# Nanobody substitutions against a Bacillales DUF1428 protein

The target was a DUF1428 domain-containing protein from Bacillales.

Target sequence: MYLEIYLYPVLEENKEQFLKINREAERIYKEYGAIESKTFTAASIQPEYGCSGMVSAVELHESEILMLEINRYHNKDHHSQVLEKVDNDEQIEKLYNQMTKVIDVSRTVRGEFK

Starting nanobody, numbered sequentially along the chain: QVQLVESGGGLVQPGGSLRLSCAASGIDISTNRMGWYRQAPGKQRELVARSNKYLASEYADSVKGRFTISRDNDKSTVYLQMNSLKPEDTAVYYCNIRERLMMGGIGDESWGQGTQVTVSS

Computed backbone of the complex, before any changes:
Amino acid sequence: MYLEIYLYPVLEENKEQFLKINREAERIYKEYGAIESKTFTAASIQPEYGCSGMVSAVELHESEILMLEINRYHNKDHHSQVLEKVDNDEQIEKLYNQMTKVIDVSRTVRGEFK
Amino acid sequence: QVQLVESGGGLVQPGGSLRLSCAASGIDISTNRMGWYRQAPGKQRELVARSNKYLASEYADSVKGRFTISRDNDKSTVYLQMNSLKPEDTAVYYCNIRERLMMGGIGDESWGQGTQVTVSS
Repeated sequence: MYLEIYLYPVLEENKEQFLKINREAERIYKEYGAIESKTFTAASIQPEYGCSGMVSAVELHESEILMLEINRYHNKDHHSQVLEKVDNDEQIEKLYNQMTKVIDVSRTVRGEFK
Repeated sequence: QVQLVESGGGLVQPGGSLRLSCAASGIDISTNRMGWYRQAPGKQRELVARSNKYLASEYADSVKGRFTISRDNDKSTVYLQMNSLKPEDTAVYYCNIRERLMMGGIGDESWGQGTQVTVSS
């Protein structure tokens, strides 16, 4: 089991375009062998249960919502294999260019877990 | 910041061998694209070899079977083993890395300063 997550600050007005782009990218990643790729809208990200909240981990501006993407792979090698194929895919590159118009990549937070 | 330092160039006789090294710092080479290029006097810089971990590595037709690219991720180093060298291989050899971005985006390229390889009798 190998997980990769992304946390995206997204302007509320761009939510539908973000989901359209991300859904198509997820389909292509799965075609290259990703086990799972799913996107969620944040429901509760403030401090709770004696814990800090995700709001302290991500810089959110006014009118932005937080989106979570979860990707699953067999292991790190499998993750790397899929990325190698993605590097050469022109359709994915086109989707990346569209994505940069609806998110600020520098404020996207990511991590990998095993 | 990304820094690439080539070494291992020199003067060698036809039929000889050299091993070029490219030490990288400031980036994780295991998830980024690494390659070797060369430039002979008066010519355009051309791809020699591009390292892939899972897909077959790519080579220029003129060097297939003679050159081998490899990586040592623990040492952050990429190698080019050059065997059966010919005068036509005389050039400055450059190491290159392209940053991988999310969703297959193309990030910045970095180049080393190059190492001279001269093949002559």

All structures and binding outcomes here were predicted by computation, and none was measured.

## CDR3 and CDR1 at target Glu93 and Asp87

The first mutant, p.Ile106Ser, replaced a CDR3 isoleucine that rested against target Glu93. It is expected to help greatly, and it became the reference. Ser106 hydrogen-bonded to Glu93 through both backbone and side chain, while binder Arg100 gained a hydrogen bond to target Tyr29 and binder Met103 reached target Ala25. A small hydroxyl probably suited the acidic neighbor better than a branched hydrocarbon did.

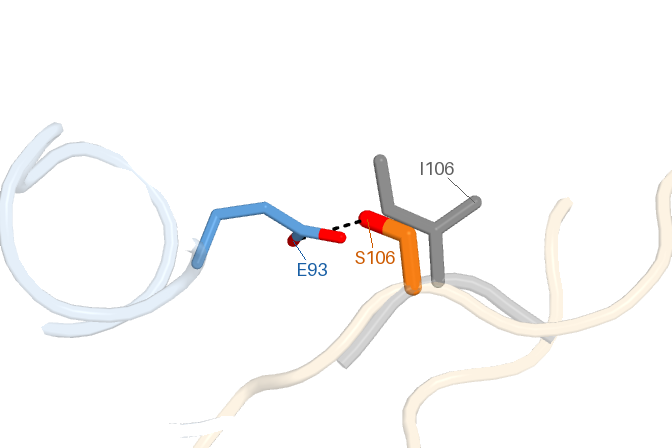
The p.Ile106Ser substitution beside target Glu93, with the old side chain gray, the new one orange and the target residue blue. Each close-up shows one of several predicted models, with close polar atoms joined by dashes; the text goes by what most predictions agree on, which may be fewer bonds.

In CDR1, p.Arg33Tyr removed an arginine that lay against target Asp87 and formed a salt bridge with it. This is expected to hurt badly. No reliable binding pose emerged, plausibly because a neutral ring could not replace the charge pairing.

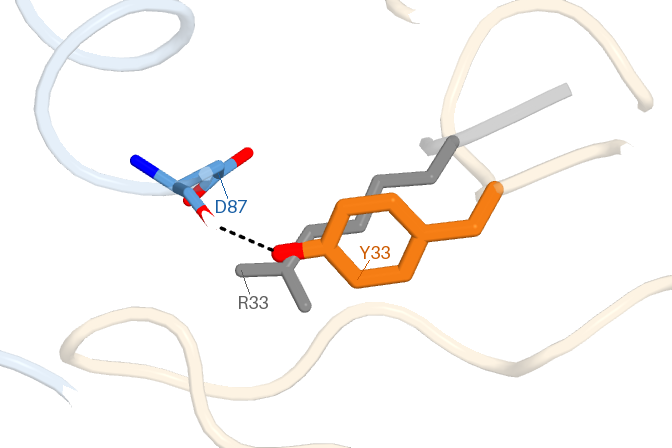
The p.Arg33Tyr substitution with target Asp87.

## CDR2 and CDR3 along the target helices

The substitution p.Asn52Lys changed a CDR2 residue touching target Glu84. It is expected to help and was carried forward. Lys52 kept that contact and added a hydrogen bond to the Glu84 backbone, and its positive charge may have suited this acidic stretch. Target Tyr29 traded its hydrogen bond with binder Arg100 for a backbone bond with binder Gly104, and Arg100 lost its packing against target Asp87.

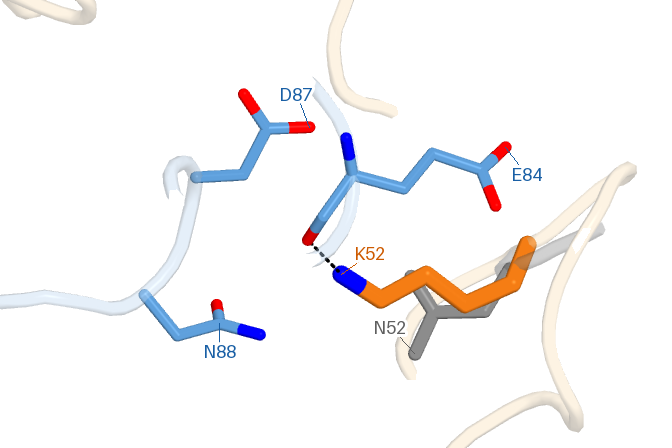
The p.Asn52Lys substitution near target Glu84, Asp87 and Asn88.

Next came p.Tyr54Phe + p.Arg100Glu. Tyr54 had covered target Asp77, Ser80, Gln81 and Glu84, with a backbone hydrogen bond to the last, while Arg100 touched target Leu83 and paired with Asp87. Together they are expected to hurt severely. The mutant could not be placed with confidence. Putting a carboxylate beside Asp87 was a likely cause, although neither substitution was tested alone.

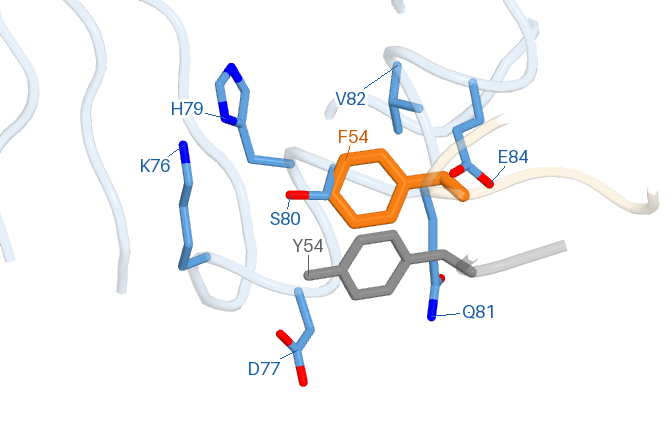
The p.Tyr54Phe substitution, overlaid on the earlier design's pose, near target Asp77, Ser80, Gln81 and Glu84.

With p.Gly105His, a ring replaced a CDR3 glycine that only grazed target Glu93 and Tyr96. The change is expected to hurt a great deal. The pose became uncertain, perhaps because the loop needed glycine's small size or backbone freedom.

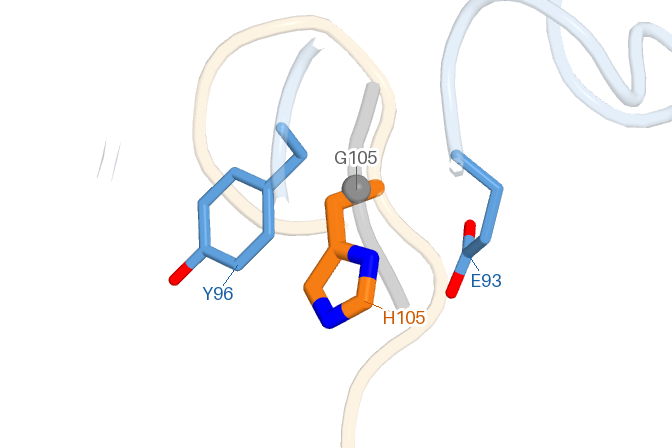
The p.Gly105His substitution with target Glu93 and Tyr96.

The mutant p.Ser106Phe exchanged the serine that made two hydrogen bonds to target Glu93. Phenylalanine is expected to hurt markedly. It leaned on Glu93 without either bond, much as isoleucine had, which suggested that polar bonding mattered more here than bulk.

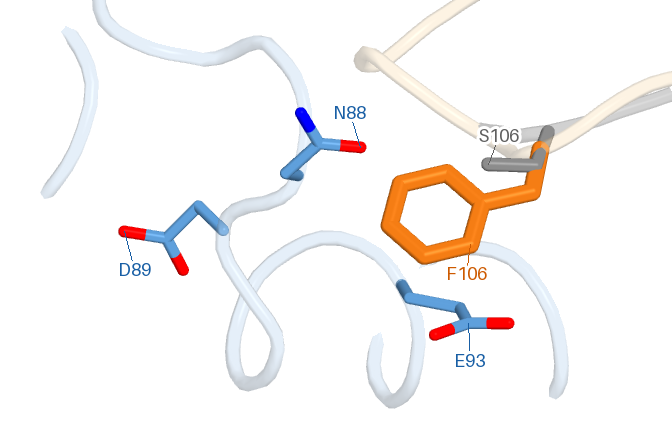
The p.Ser106Phe substitution near target Asn88, Asp89 and Glu93.

In p.Thr31Arg + p.Tyr54Trp, the threonine had no stable target contact, while the tyrosine lay across target Asp77, Ser80, Gln81 and Glu84. The pair is expected to help, and both joined the reference. Arg31 formed a salt bridge with target Glu112, despite sitting near the like charges of target Lys76 and Arg110. Trp54 kept the tyrosine's contacts and added a hydrogen bond to Ser80, while binder Lys52 lost its bond to the Glu84 backbone. Either the charge pair or the larger ring could have supplied the gain.

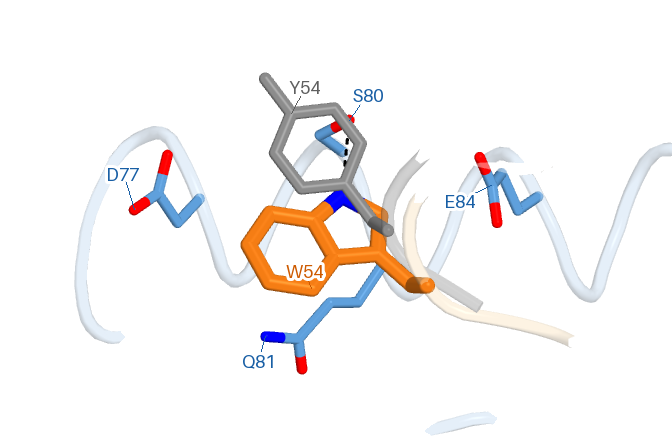
The p.Tyr54Trp substitution against target Asp77, Ser80, Gln81 and Glu84.

Two lightly engaged residues changed in p.Glu58Tyr + p.Gly105Asn: Glu58 skimmed target Asn88, and Gly105 skimmed target Glu93 and Tyr96. This combination is expected to hurt heavily. It gave no dependable pose, consistent with a need for glycine at 105, though Tyr58 may have contributed.

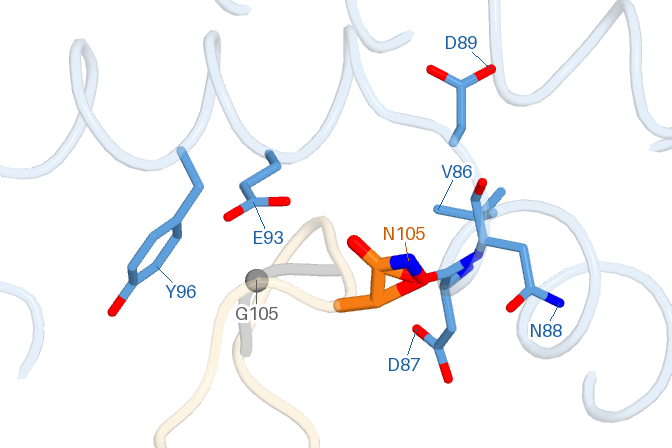
The p.Gly105Asn substitution near target Asp87, Asn88, Glu93 and Tyr96.

## The CDR3 tip and neighboring loops

The mutant p.Lys52Tyr + p.Met102Trp altered the lysine on target Glu84 and a methionine nestled among target Tyr6, Tyr8, Tyr96, Ile103 and Val105. It is expected to hurt substantially. Both new rings kept the old partners, with Tyr52 adding a hydrogen bond to target Asn88 and Trp102 reaching target Met99, although binder Arg33 lost its packing on target Asp87. These contacts did not explain so large a drop; lost charge or a crowded pocket might.

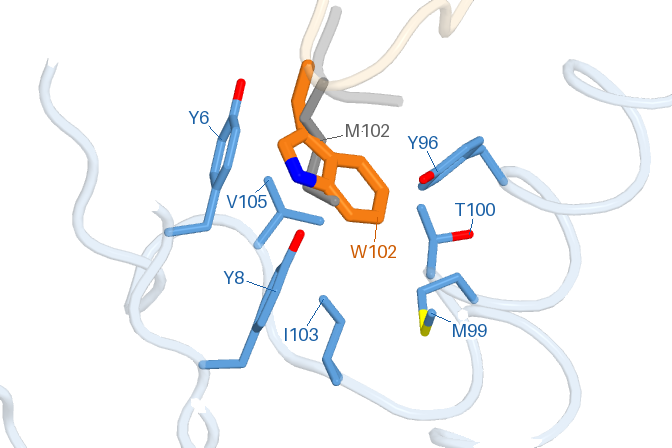
The p.Met102Trp substitution among target Tyr6, Tyr8, Tyr96, Met99, Ile103 and Val105.

Before p.Leu101Val + p.Gly104Tyr, Leu101 rested on target Tyr96, and Gly104 brushed target Tyr29, Val86, Ile92 and Glu93. These substitutions are expected to hurt sharply. Val101 still met Tyr96, and Tyr104 contacted target Ile92, Tyr96 and Met99, with a backbone hydrogen bond to Tyr29. However, binder Met103 lost target Leu95 and Tyr96, and binder Ser106 lost its backbone bond to Glu93. The new contacts seemingly came at the cost of better ones.

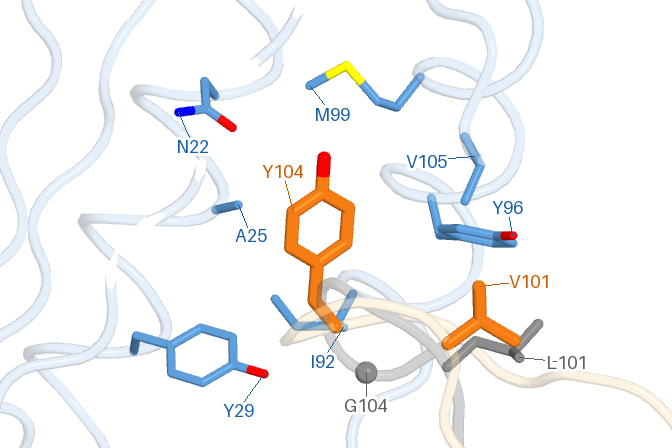
The p.Leu101Val + p.Gly104Tyr pair near target Tyr29, Ile92, Tyr96 and Met99.

In p.Arg33Pro + p.Ser106Pro, prolines replaced the salt-bridge partner of target Asp87 and the hydrogen-bond partner of target Glu93. They are expected to hurt greatly. Neither held a steady target contact, and new hydrogen bonds elsewhere in CDR3 did not compensate. Proline has no charge, hydroxyl or backbone NH, which probably left both acidic sites poorly served.

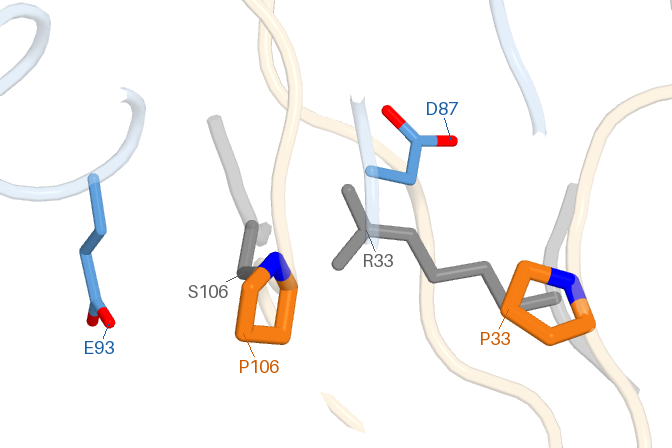
The p.Arg33Pro + p.Ser106Pro pair with target Asp87 and Glu93.

## The CDR2 edge and the surface around target Asp87 and Tyr96

The substitution p.Ala56Pro affected a CDR2 residue with no lasting target contact. It is expected to make little difference, so the reference stood. Pro56 also stayed clear of the target, which likely explained the tolerance.

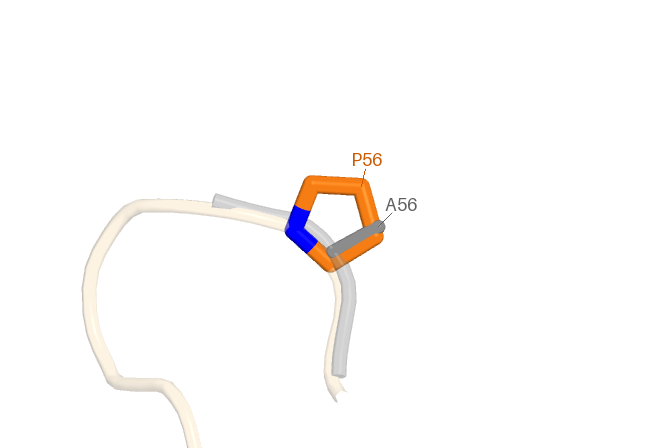
The p.Ala56Pro substitution, with no target residue near enough to draw.

The pair p.Arg33Tyr + p.Leu101Phe changed the arginine on target Asp87 and the leucine on target Tyr96. This mutant is expected to hurt badly. Tyr33 touched and hydrogen-bonded to Asp87, and Phe101 stayed on Tyr96, but binder Met102 lost target Ile103 and Val105. Given the result for p.Arg33Tyr alone, a neutral hydrogen bond was probably a poor substitute for the salt bridge.

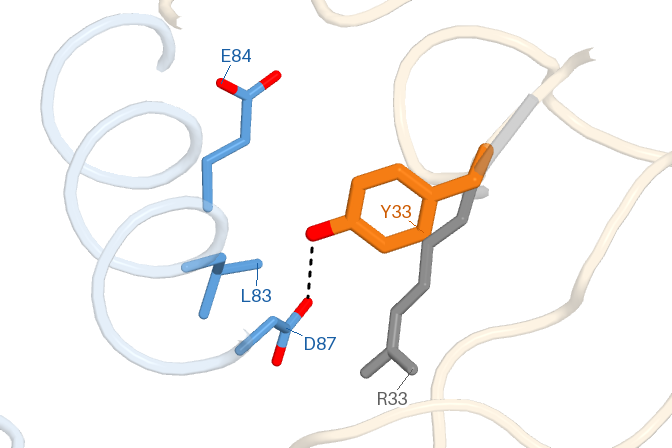
The p.Arg33Tyr substitution near target Leu83, Glu84 and Asp87.

For p.Leu55Pro + p.Leu101Met, Leu55 had contacted target Glu84 and Lys85, with a backbone hydrogen bond to Glu84, and Leu101 had touched target Tyr96. No appreciable change is expected, and neither substitution was kept. Pro55 only grazed target Asn88, while Met101 preserved the Tyr96 contact. Binder Lys53 and Trp54 gained packing on Glu84 and Lys85 respectively, possibly offsetting what binder positions 52 and 55 lost.

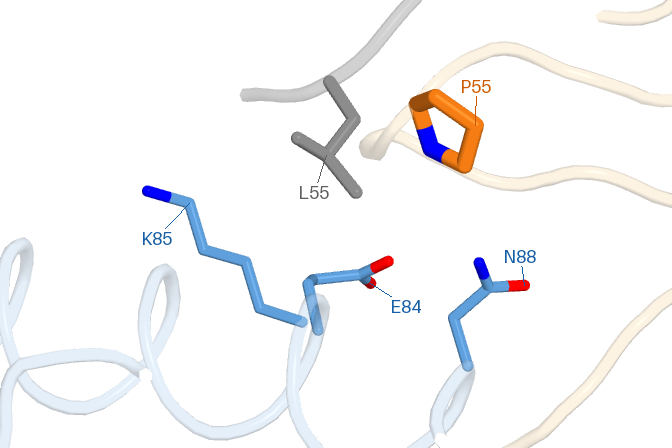
The p.Leu55Pro substitution near target Glu84, Lys85 and Asn88.

With p.Glu58Thr, a shorter, neutral residue replaced a glutamate that scarcely reached target Asn88. It is expected neither to help nor to hurt noticeably, and it was not carried forward. Thr58 had no stable target contact, suggesting that the glutamate had contributed little.

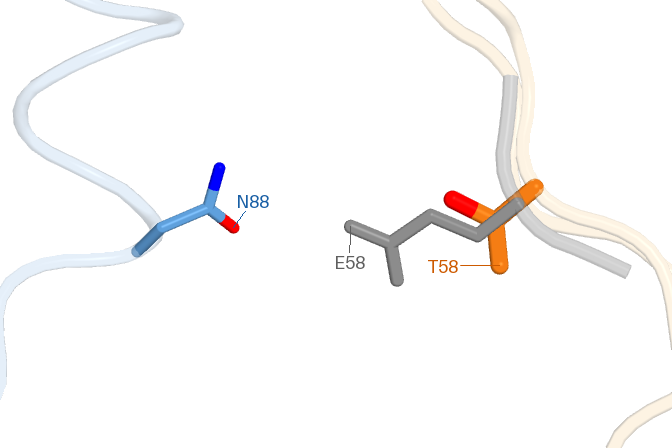
The p.Glu58Thr substitution with target Asn88.

The mutant p.Gly105Ile put a branched side chain where glycine lightly touched target Glu93 and Tyr96. Isoleucine is expected to hurt severely. It packed against both and against target Ile92, but binder Leu101 lost Tyr96, binder Met103 lost target Ala25, and binder Ser106 lost its backbone bond to Glu93. A side chain at 105 apparently unsettled the loop, a reading that also fitted the histidine and asparagine mutants.

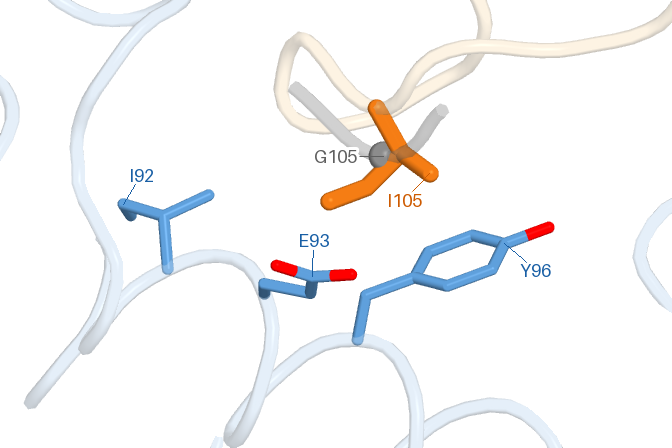
The p.Gly105Ile substitution against target Ile92, Glu93 and Tyr96.

The substitution p.Arg100Tyr removed the arginine that touched target Leu83 and formed a salt bridge with target Asp87. This is expected to hurt a great deal. No trustworthy pose was found, as with the earlier mutant carrying glutamate here, so the positive charge was probably important.

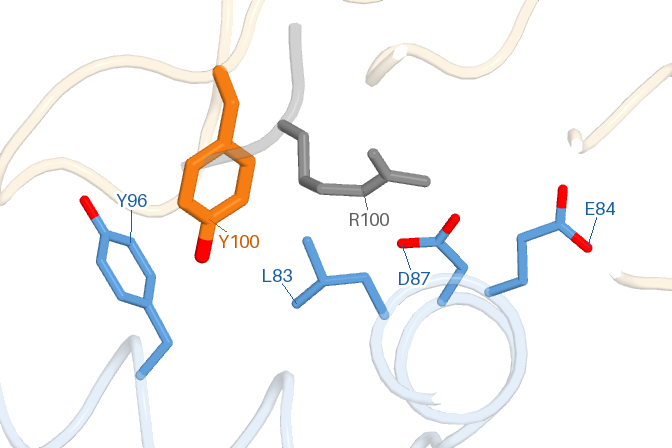
The p.Arg100Tyr substitution, overlaid on the earlier design's pose, near target Leu83, Glu84, Asp87 and Tyr96.

In p.Leu55Arg + p.Leu101Ile, the first leucine had lain against target Glu84 and Lys85, bonding to Glu84 through the backbone, and the second against target Tyr96. Together they are expected to hurt heavily. The pose was too uncertain to show why. Repulsion between Arg55 and target Lys85 was possible, as was a poor fit of branching close to the backbone at 101, a feature shared with valine.

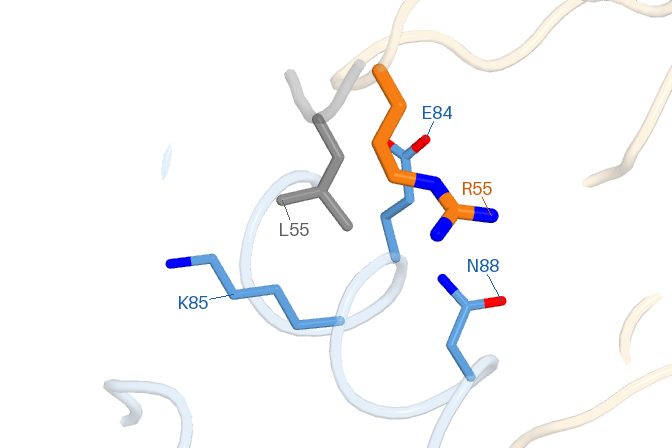
The p.Leu55Arg substitution near target Glu84, Lys85 and Asn88.

## The whole interface

The best design carried p.Thr31Arg + p.Asn52Lys + p.Tyr54Trp + p.Ile106Ser, which together are expected to help greatly relative to the start. Its interface was predicted with confidence.

Final sequence: QVQLVESGGGLVQPGGSLRLSCAASGIDISRNRMGWYRQAPGKQRELVARSKKWLASEYADSVKGRFTISRDNDKSTVYLQMNSLKPEDTAVYYCNIRERLMMGGSGDESWGQGTQVTVSS

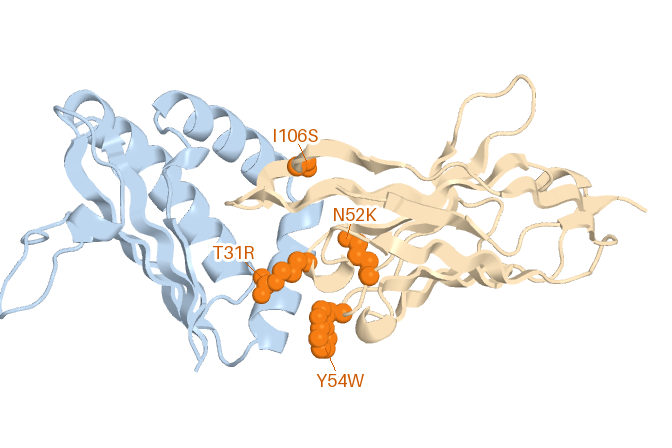
The final complex, with the target pale blue, the binder pale orange and side chains that differ from the start as orange spheres.

The predictions favored positive and polar binder residues along the target's acidic helical surface: arginines at 33 and 100 for target Asp87, lysine at 52 beside target Glu84, and a small hydrogen-bonding serine at 106 for target Glu93. Binder Arg31, facing target Glu112, and binder Trp54, spanning target Asp77 to Glu84, were favored as a pair. At the CDR3 tip, the flexible hydrophobic side chains of Leu101, Met102 and Met103 covered the patch around target Tyr96, with glycine preferred at binder position 105.

The predictions disfavored replacing Arg33 or Arg100, adding a side chain at 105, or placing a hydrophobic residue at 106. Aromatic rings at 101, 102 and 104 also fared poorly, though only paired substitutions tested them. Binder positions 55, 56 and 58 tolerated some changes without gain. Extra contacts alone were a poor guide, particularly when they displaced those CDR3 already made.